Biochemist: The site on this cohesin domain-containing protein is mostly strands, with greasy side chains beside polar and acidic ones. How does a nanobody cover the former while satisfying the latter?

The target: MASGIKGSSKPSGGTPTYATTALVTATATTTLILAVCNQTAAADTIKVAVIPASVSTSSGAIADQYYIEFDFSLGANTSFERTGITLESGARLIVGSGAGSCSFVAYGLES

The starting nanobody: QVQLVESGGGSAQPGGSLRLSCAVSGSGITPLMRGWFRQAPGKQRELVARILRGNDPTNYADSVKGRFTISRDNGWNTVYLQSNSLKPEDSAVYYCNVRAVNPERFRIGQYWGQGTQVTVSS

Here is the predicted structure of the unmutated complex.
């Protein structure tokens, strides 16, 4: 059973797509904790999407049903944590921020 | 029990430096986010500096940018705040903070130190 940091990035601003490099691509069933830090003195928004392994789409807008956070407002210099994200093997966690001000880290436990 | 042990606070003259340290201990926790906050009398507690585990991005209050540096040891057991070019307005109680995975519940727990006084003479 492997645990540890599964991904870390500061995406450039804008809406993510299926082509956005995933924060995590799971290789086993993985339960994640996501931590996010807004690194600026201005508010930003975040999007967090879970893409099932059965979805092979590689470009274009992420379908609405895959978002678990859509434009959640994250205030200046603040942080956000989300628990309870479980990825099946082959699933992806894709994240983004509106202004590109937010850094993301995912900690996971594989089973 | 999770414990945070702060050190390095005290008095300084304007333009001086202090290095704050905060060690975390406790069974099985995994720090994800470490930070320093401060509270001056009559003011709300404010972020000073934060470091996020992974690629170690840092985040500073505008009032300390270029003067303060947050860093960590390799094991994420200790974080440091190198506080240079100190000003009287930096006087406050400084609190270290950790947000860490709590292994018993697989949730993020938040923990605070007791605070250490930094006093910069005017």
């Amino acid at each position: 059973m492997a645990s540890g940091i599964k991904g870390s990035s500061k995406p450039s601003g804008g809406t993510p797509t299926y082509a956005t490099t995933a924060l995590v691509t799971a290789t086993a069933t993985t339960t994640l904790i996501l931590a996010v830090c807004n690194q600026t003195a201005a508010a930003d928004t975040i999007k967090v999407a879970v893409i099932p392994a059965s979805v092979s789409t590689s470009s274009g807008a992420i379908a609405d049903q895959y978002y678990i956070e859509f434009d959640f407002s994250l205030g200046a210099n603040t942080s956000f944590e989300r628990t309870g994200i479980t990825l099946e093997s082959g699933a992806r966690l894709i994240v983004g921020s509106g202004a590109g001000s937010c850094s993301f880290v995912a900690y996971g436990l594989e089973s | 029990q999770v414990q945070l042990v702060e050190s390095g606070g005290g008095s300084a003259q304007p333009g001086g430096s202090l290095r704050l340290s905060c060690a975390v201990s406790g069974s099985g926790i995994t720090p994800l986010m470490r930070g320093w906050f401060r509270q001056a009398p009559g003011k709300q507690r404010e972020l000073v500096a934060r470091i996020l585990r992974g690629n170690d991005p840092t985040n500073y209050a505008d009032s300390v940018k270029g003067r303060f540096t947050i860093s960590r040891d390799n094991g994420w057991n200790t974080v440091y705040l190198q506080s240079n070019s100190l000003k009287p307005e930096d006087s406050a109680v400084y609190y270290c903070n950790v947000r860490a995975v709590n292994p018993e519940r697989f949730r993020i727990g938040q923990y605070w130190g007791q605070g250490t006084q930094v006093t910069v003479s005017s």

Structural biologist: We can compare mutants with a reference, the best design so far, numbering each chain sequentially. All structures and effects here come from computation, not measurement.

Biochemist: Should I expect N59S+I108A to boost binding?

Structural biologist: No, expect a steep decline, with no reliable pose. In the reference, binder N59 hydrogen-bonds to target N77, and I108 rests against target I33 and E81. Shorter side chains may fall short of both.

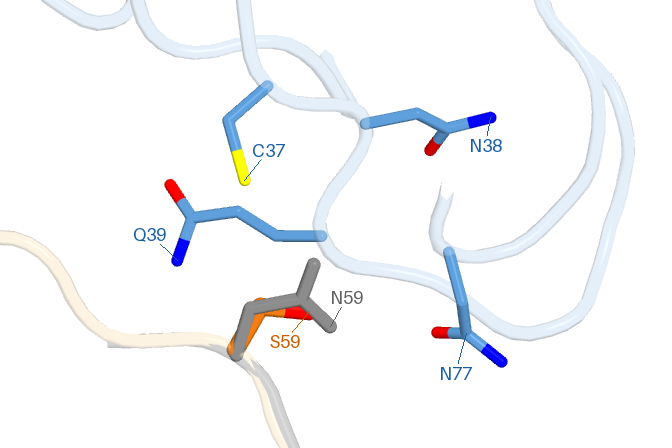
N59S overlaid on the reference pose near target Q39 and N77, with the old side chain gray, the new orange and the target blue. In every panel, a dashed line is a polar contact in that particular model; the text follows the consensus of the predictions, so the two can differ.

Biochemist: What would you expect from P57L+F106R?

Structural biologist: Much weaker binding, likely, and the model cannot place it confidently. Binder P57 sits against target Q39 and S103, while F106 covers target T31, L32, I33, Y107 and L109. A charge probably suits that greasy patch poorly.

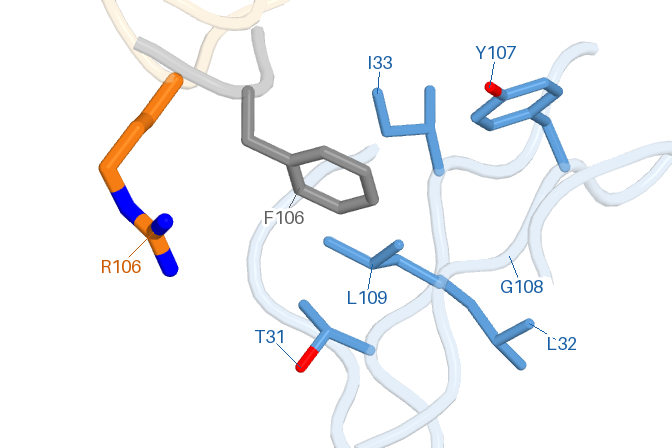
F106R overlaid on the reference pose, with target T31, L32, I33, Y107 and L109.

Biochemist: Is binding lost with L52R+I108E?

Structural biologist: Yes, predicted binding falls sharply, leaving no trustworthy pose. Binder L52 lies on target S103 and V105, where arginine may be too bulky, and glutamate at 108 could repel target E81.

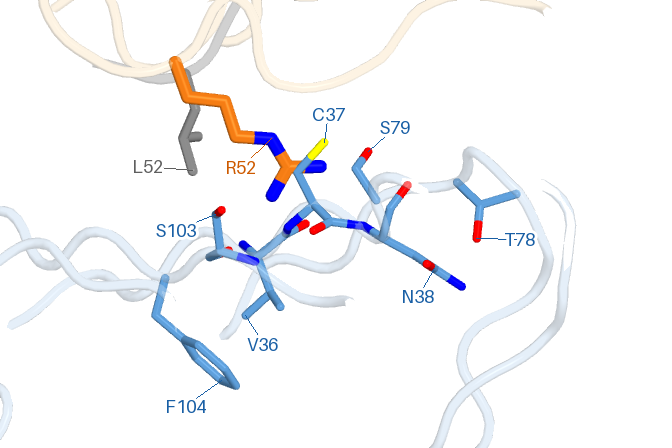
L52R overlaid on the reference pose, near target C37 and S103.

Biochemist: What is the net effect of T30S+L32Q?

Structural biologist: A large predicted loss, with the pose uncertain. Both CDR1 residues lean on target Y107. Removing a methyl and adding an amide plausibly leaves that ring less nonpolar cover.

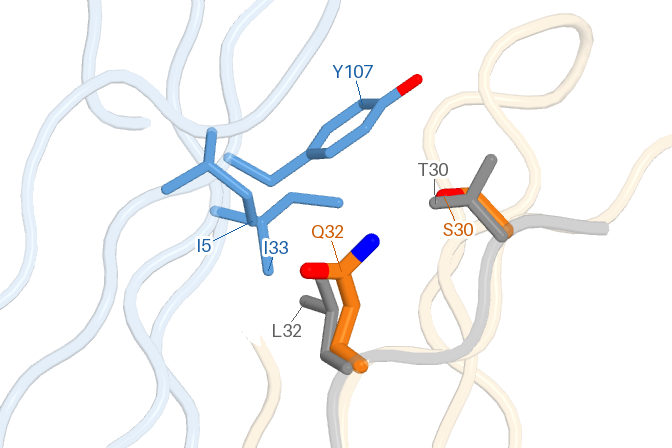
T30S+L32Q overlaid on the reference pose, with target I5, I33 and Y107.

Biochemist: Would V101W+I108F bind better or worse than the reference?

Structural biologist: Far worse, the model says, and it finds no convincing arrangement. Binder V101 touches target I33 and Y107, and I108 also touches I33. Two added rings may crowd this spot.

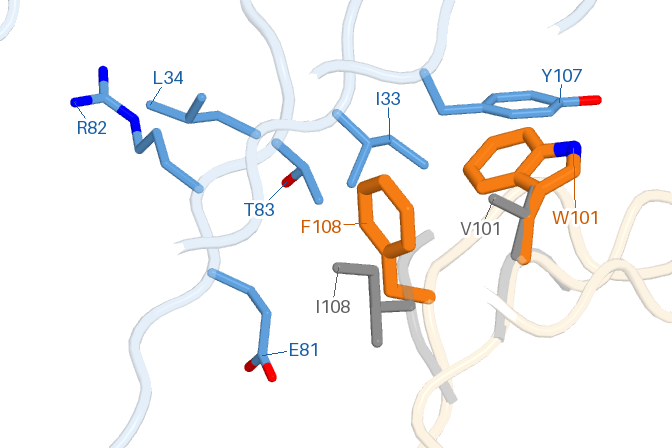
V101W+I108F overlaid on the reference pose, with target I33, E81 and Y107.

Biochemist: Which way does affinity move with L52V+P57S?

Structural biologist: Upward, by prediction, so this becomes the reference. In CDR2, V52 keeps target S103 but gives up V105. Where proline only packed, S57 hydrogen-bonds to target Q39 and S103, which may explain the gain. Binder L32 also reaches target I5, and M33 trades target S79 for V36 and C37, though N55 loses a bond to the target's S8 backbone.

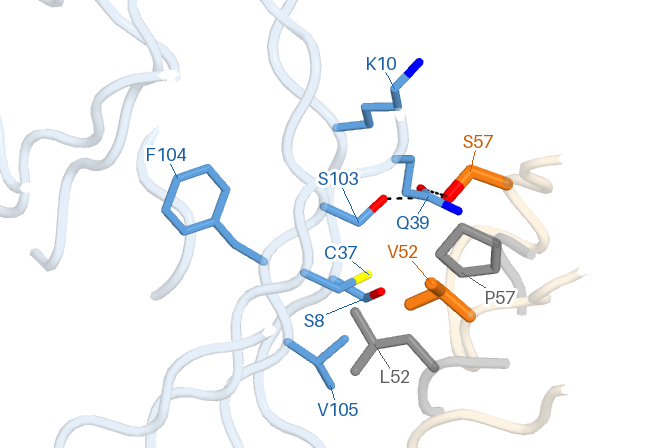
L52V+P57S, with target Q39, S103 and V105.

Biochemist: Should I expect R107K+I108M to strengthen binding?

Structural biologist: Yes, a boost is likely, and both substitutions carry forward. Binder 107 only grazes the target either way. M108 stays on target I33 and E81 but lacks isoleucine's A35 contact and backbone bond to E81, while binder N55 gains a hydrogen bond to target S103. These contacts don't clearly explain the improvement.

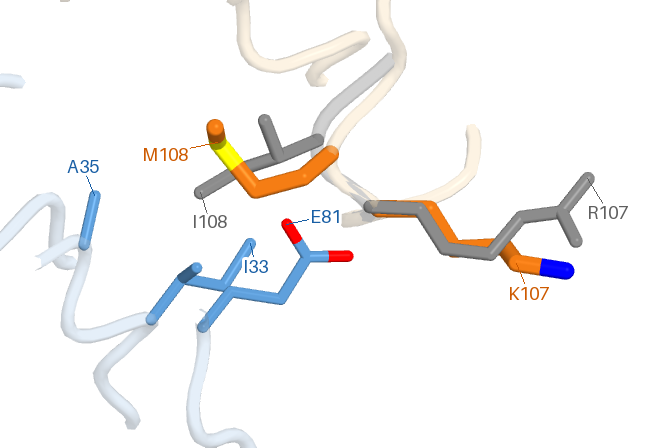
R107K+I108M, with target I33, A35 and E81.

Biochemist: What would you expect if R50K+R99G were applied?

Structural biologist: Probably much weaker binding, without a dependable pose. Binder R50 lies on target C37 and hydrogen-bonds to the N77 backbone. R99 bonds to target S79 and forms a salt bridge with E81, neither of which glycine can supply.

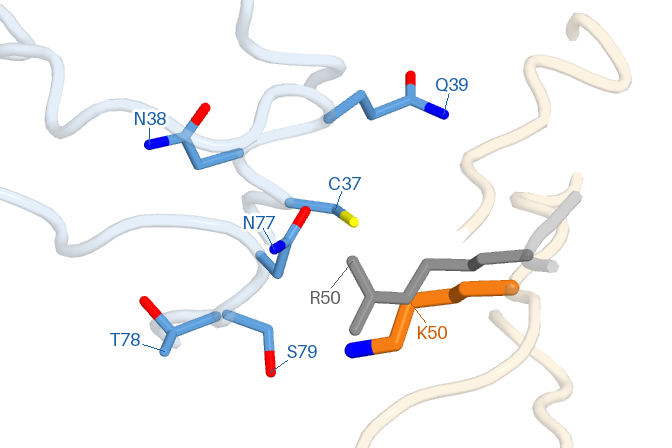
R50K, with target C37, N38 and N77.

Biochemist: Does L32V+G54L cost binding?

Structural biologist: Yes, heavily in the prediction, and the placement becomes uncertain. Binder L32 spans target I5, V105 and Y107, perhaps too far for valine. G54 just brushes target S8, and leucine could strain that loop.

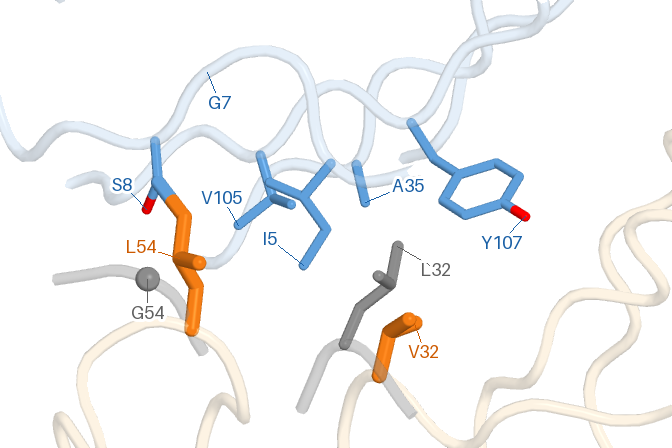
L32V+G54L, with target I5, S8, V105 and Y107.

Biochemist: What is the net effect of R50L+N59G?

Structural biologist: A net loss in computed binding. L50 keeps target C37 and adds Q39, but G59 hardly reaches Q39. Both hydrogen bonds to target N77 disappear, as does binder N55's bond to target S103. Packing apparently doesn't replace them.

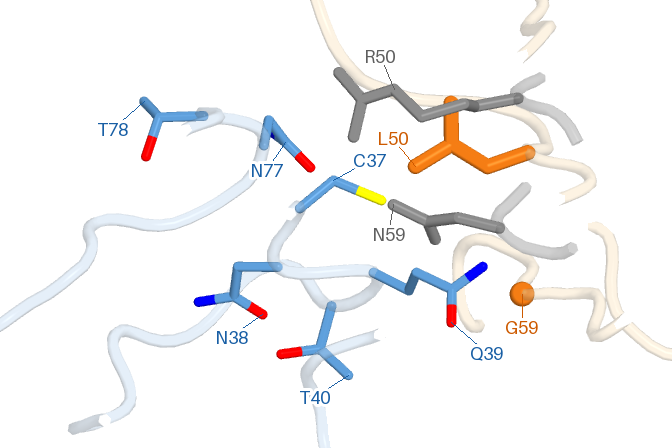
R50L+N59G, with target C37, Q39 and N77.

Biochemist: Would N59S+R99F bind better or worse?

Structural biologist: Worse than the reference, as modelled. S59 still touches target Q39 but drops the N77 bond. F99 rests on target S79 without arginine's hydrogen bond or its salt bridge to E81. Binder S57 also loses bonds, so the cost may be spread over several polar contacts.

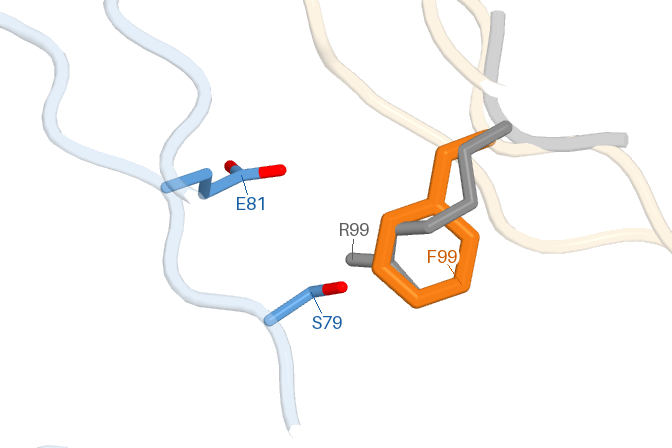
R99F, with target S79 and E81.

Biochemist: Which direction does affinity take with M33F+P103E?

Structural biologist: Predicted affinity rises, making this the new reference. F33 keeps methionine's contacts with target A35, V36 and C37 and adds S79, while binder 103 skims target Y107 before and after. A flat ring covering small side chains is the likelier cause, though neither substitution appears alone.

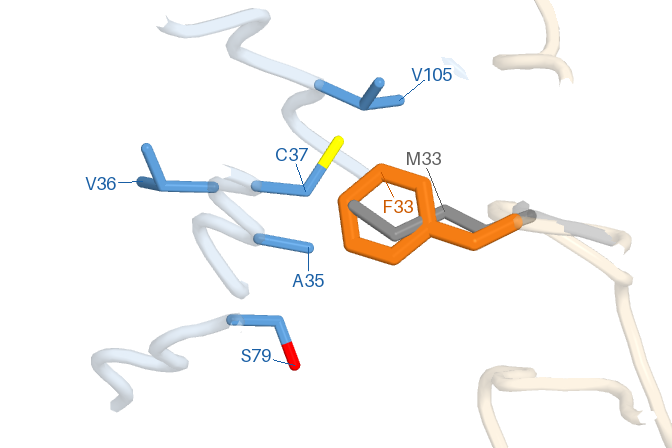
M33F, with target A35, V36, C37 and S79.

Biochemist: Should I expect a boost from F33Q+V101F?

Structural biologist: No, expect a major decline, with no settled pose. Glutamine would put a polar amide where the ring covers target A35, V36 and C37. Phenylalanine at binder 101, like tryptophan earlier, may be too large beside target I33 and Y107.

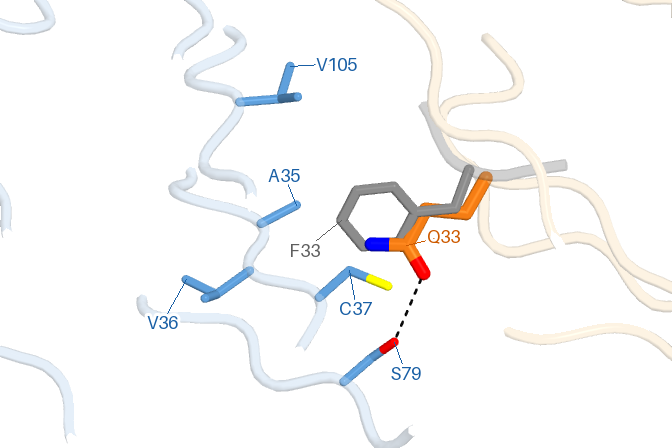
F33Q, with target A35, V36, C37 and S79.

Biochemist: What would you expect from F33L+R50K?

Structural biologist: Much weaker binding, likely. K50 retains target C37 and the N77 backbone bond, and adds one to the N38 backbone. L33, however, loses target V36 and only grazes A35, C37 and S79. Despite some new contacts elsewhere, binder S57 loses a bond to target Q39. I suspect the missing ring, but lysine features in an earlier large loss too.

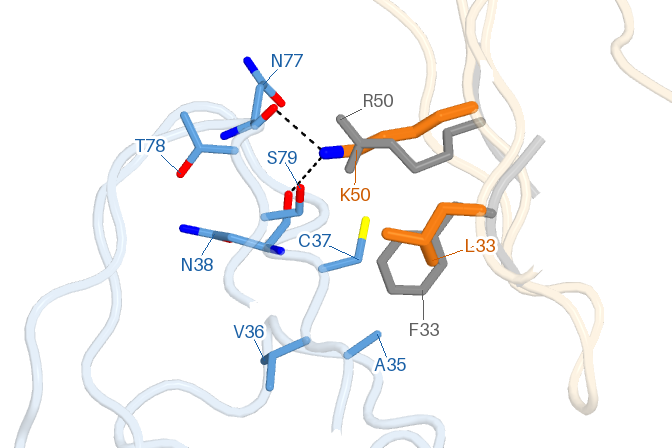
F33L+R50K, with target A35, V36, C37, N38 and N77.

Biochemist: Is binding lost with N59H+F106L?

Structural biologist: Yes, modelled binding declines. H59 keeps the bond to target N77, adds one to the Q39 backbone and reaches T40. L106 holds target T31, I33 and Y107 but releases L32 and L109. That reduced cover may outweigh anything histidine adds.

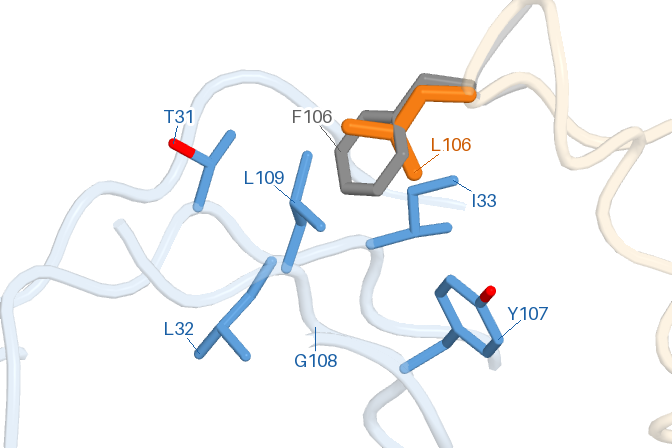
F106L, with target T31, L32, I33, Y107 and L109.

Biochemist: What is the net effect of G54D+N59K?

Structural biologist: A predicted net loss. D54 only brushes target I5 and S8, and K59 preserves asparagine's contacts with target Q39 and N77. Binder R50 gains bonds to target N38 and Q39, while F33 loses target S79 and framework L47 loses N77. This mixed exchange offers no clear cause.

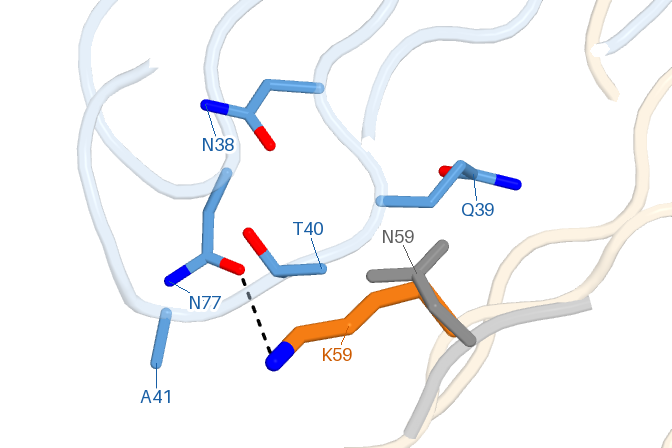
N59K, with target Q39, T40 and N77.

Biochemist: Which design comes out best overall?

Structural biologist: The one carrying M33F+L52V+P57S+P103E+R107K+I108M. It has a confidently modelled interface and is predicted to bind far better than the start.

Its sequence: QVQLVESGGGSAQPGGSLRLSCAVSGSGITPLFRGWFRQAPGKQRELVARIVRGNDSTNYADSVKGRFTISRDNGWNTVYLQSNSLKPEDSAVYYCNVRAVNEERFKMGQYWGQGTQVTVSS

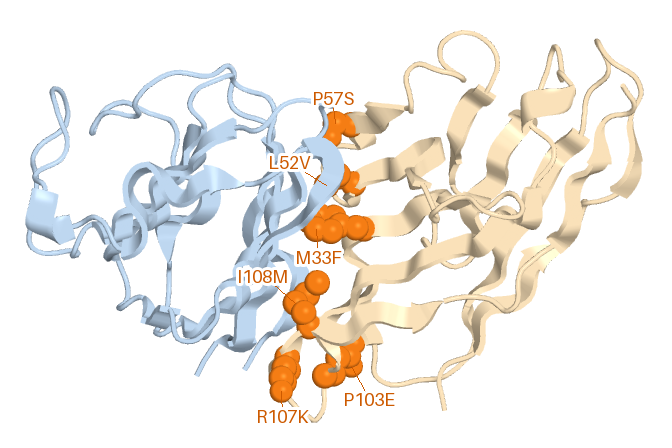
The final complex, with the target pale blue, the binder pale orange and the side chains changed from the start as orange spheres.

Biochemist: So what does this target want from a binder?

Structural biologist: The predictions favor fitted nonpolar cover alongside specific polar contacts, though paired substitutions make each assignment tentative. For cover, they favor binder F33 over target A35, V36 and C37, and F106 over the patch around target I33, Y107 and L109. Compact V101 and flexible M108 flank target I33, while binder T30 meets target Y107 and binder L32 meets I5 and V105.

On the polar side, they favor binder R99 opposite target E81 and S79, R50 and N59 bonding to target N77, and small V52 and S57 near target S103, with the serine also bonding to Q39.

They argue against shrinking either phenylalanine, placing rings at binder 101, making the nonpolar contacts polar or charged, and giving up the bonds to target N77 or E81. Extra hydrogen bonds alone don't ensure stronger predicted binding.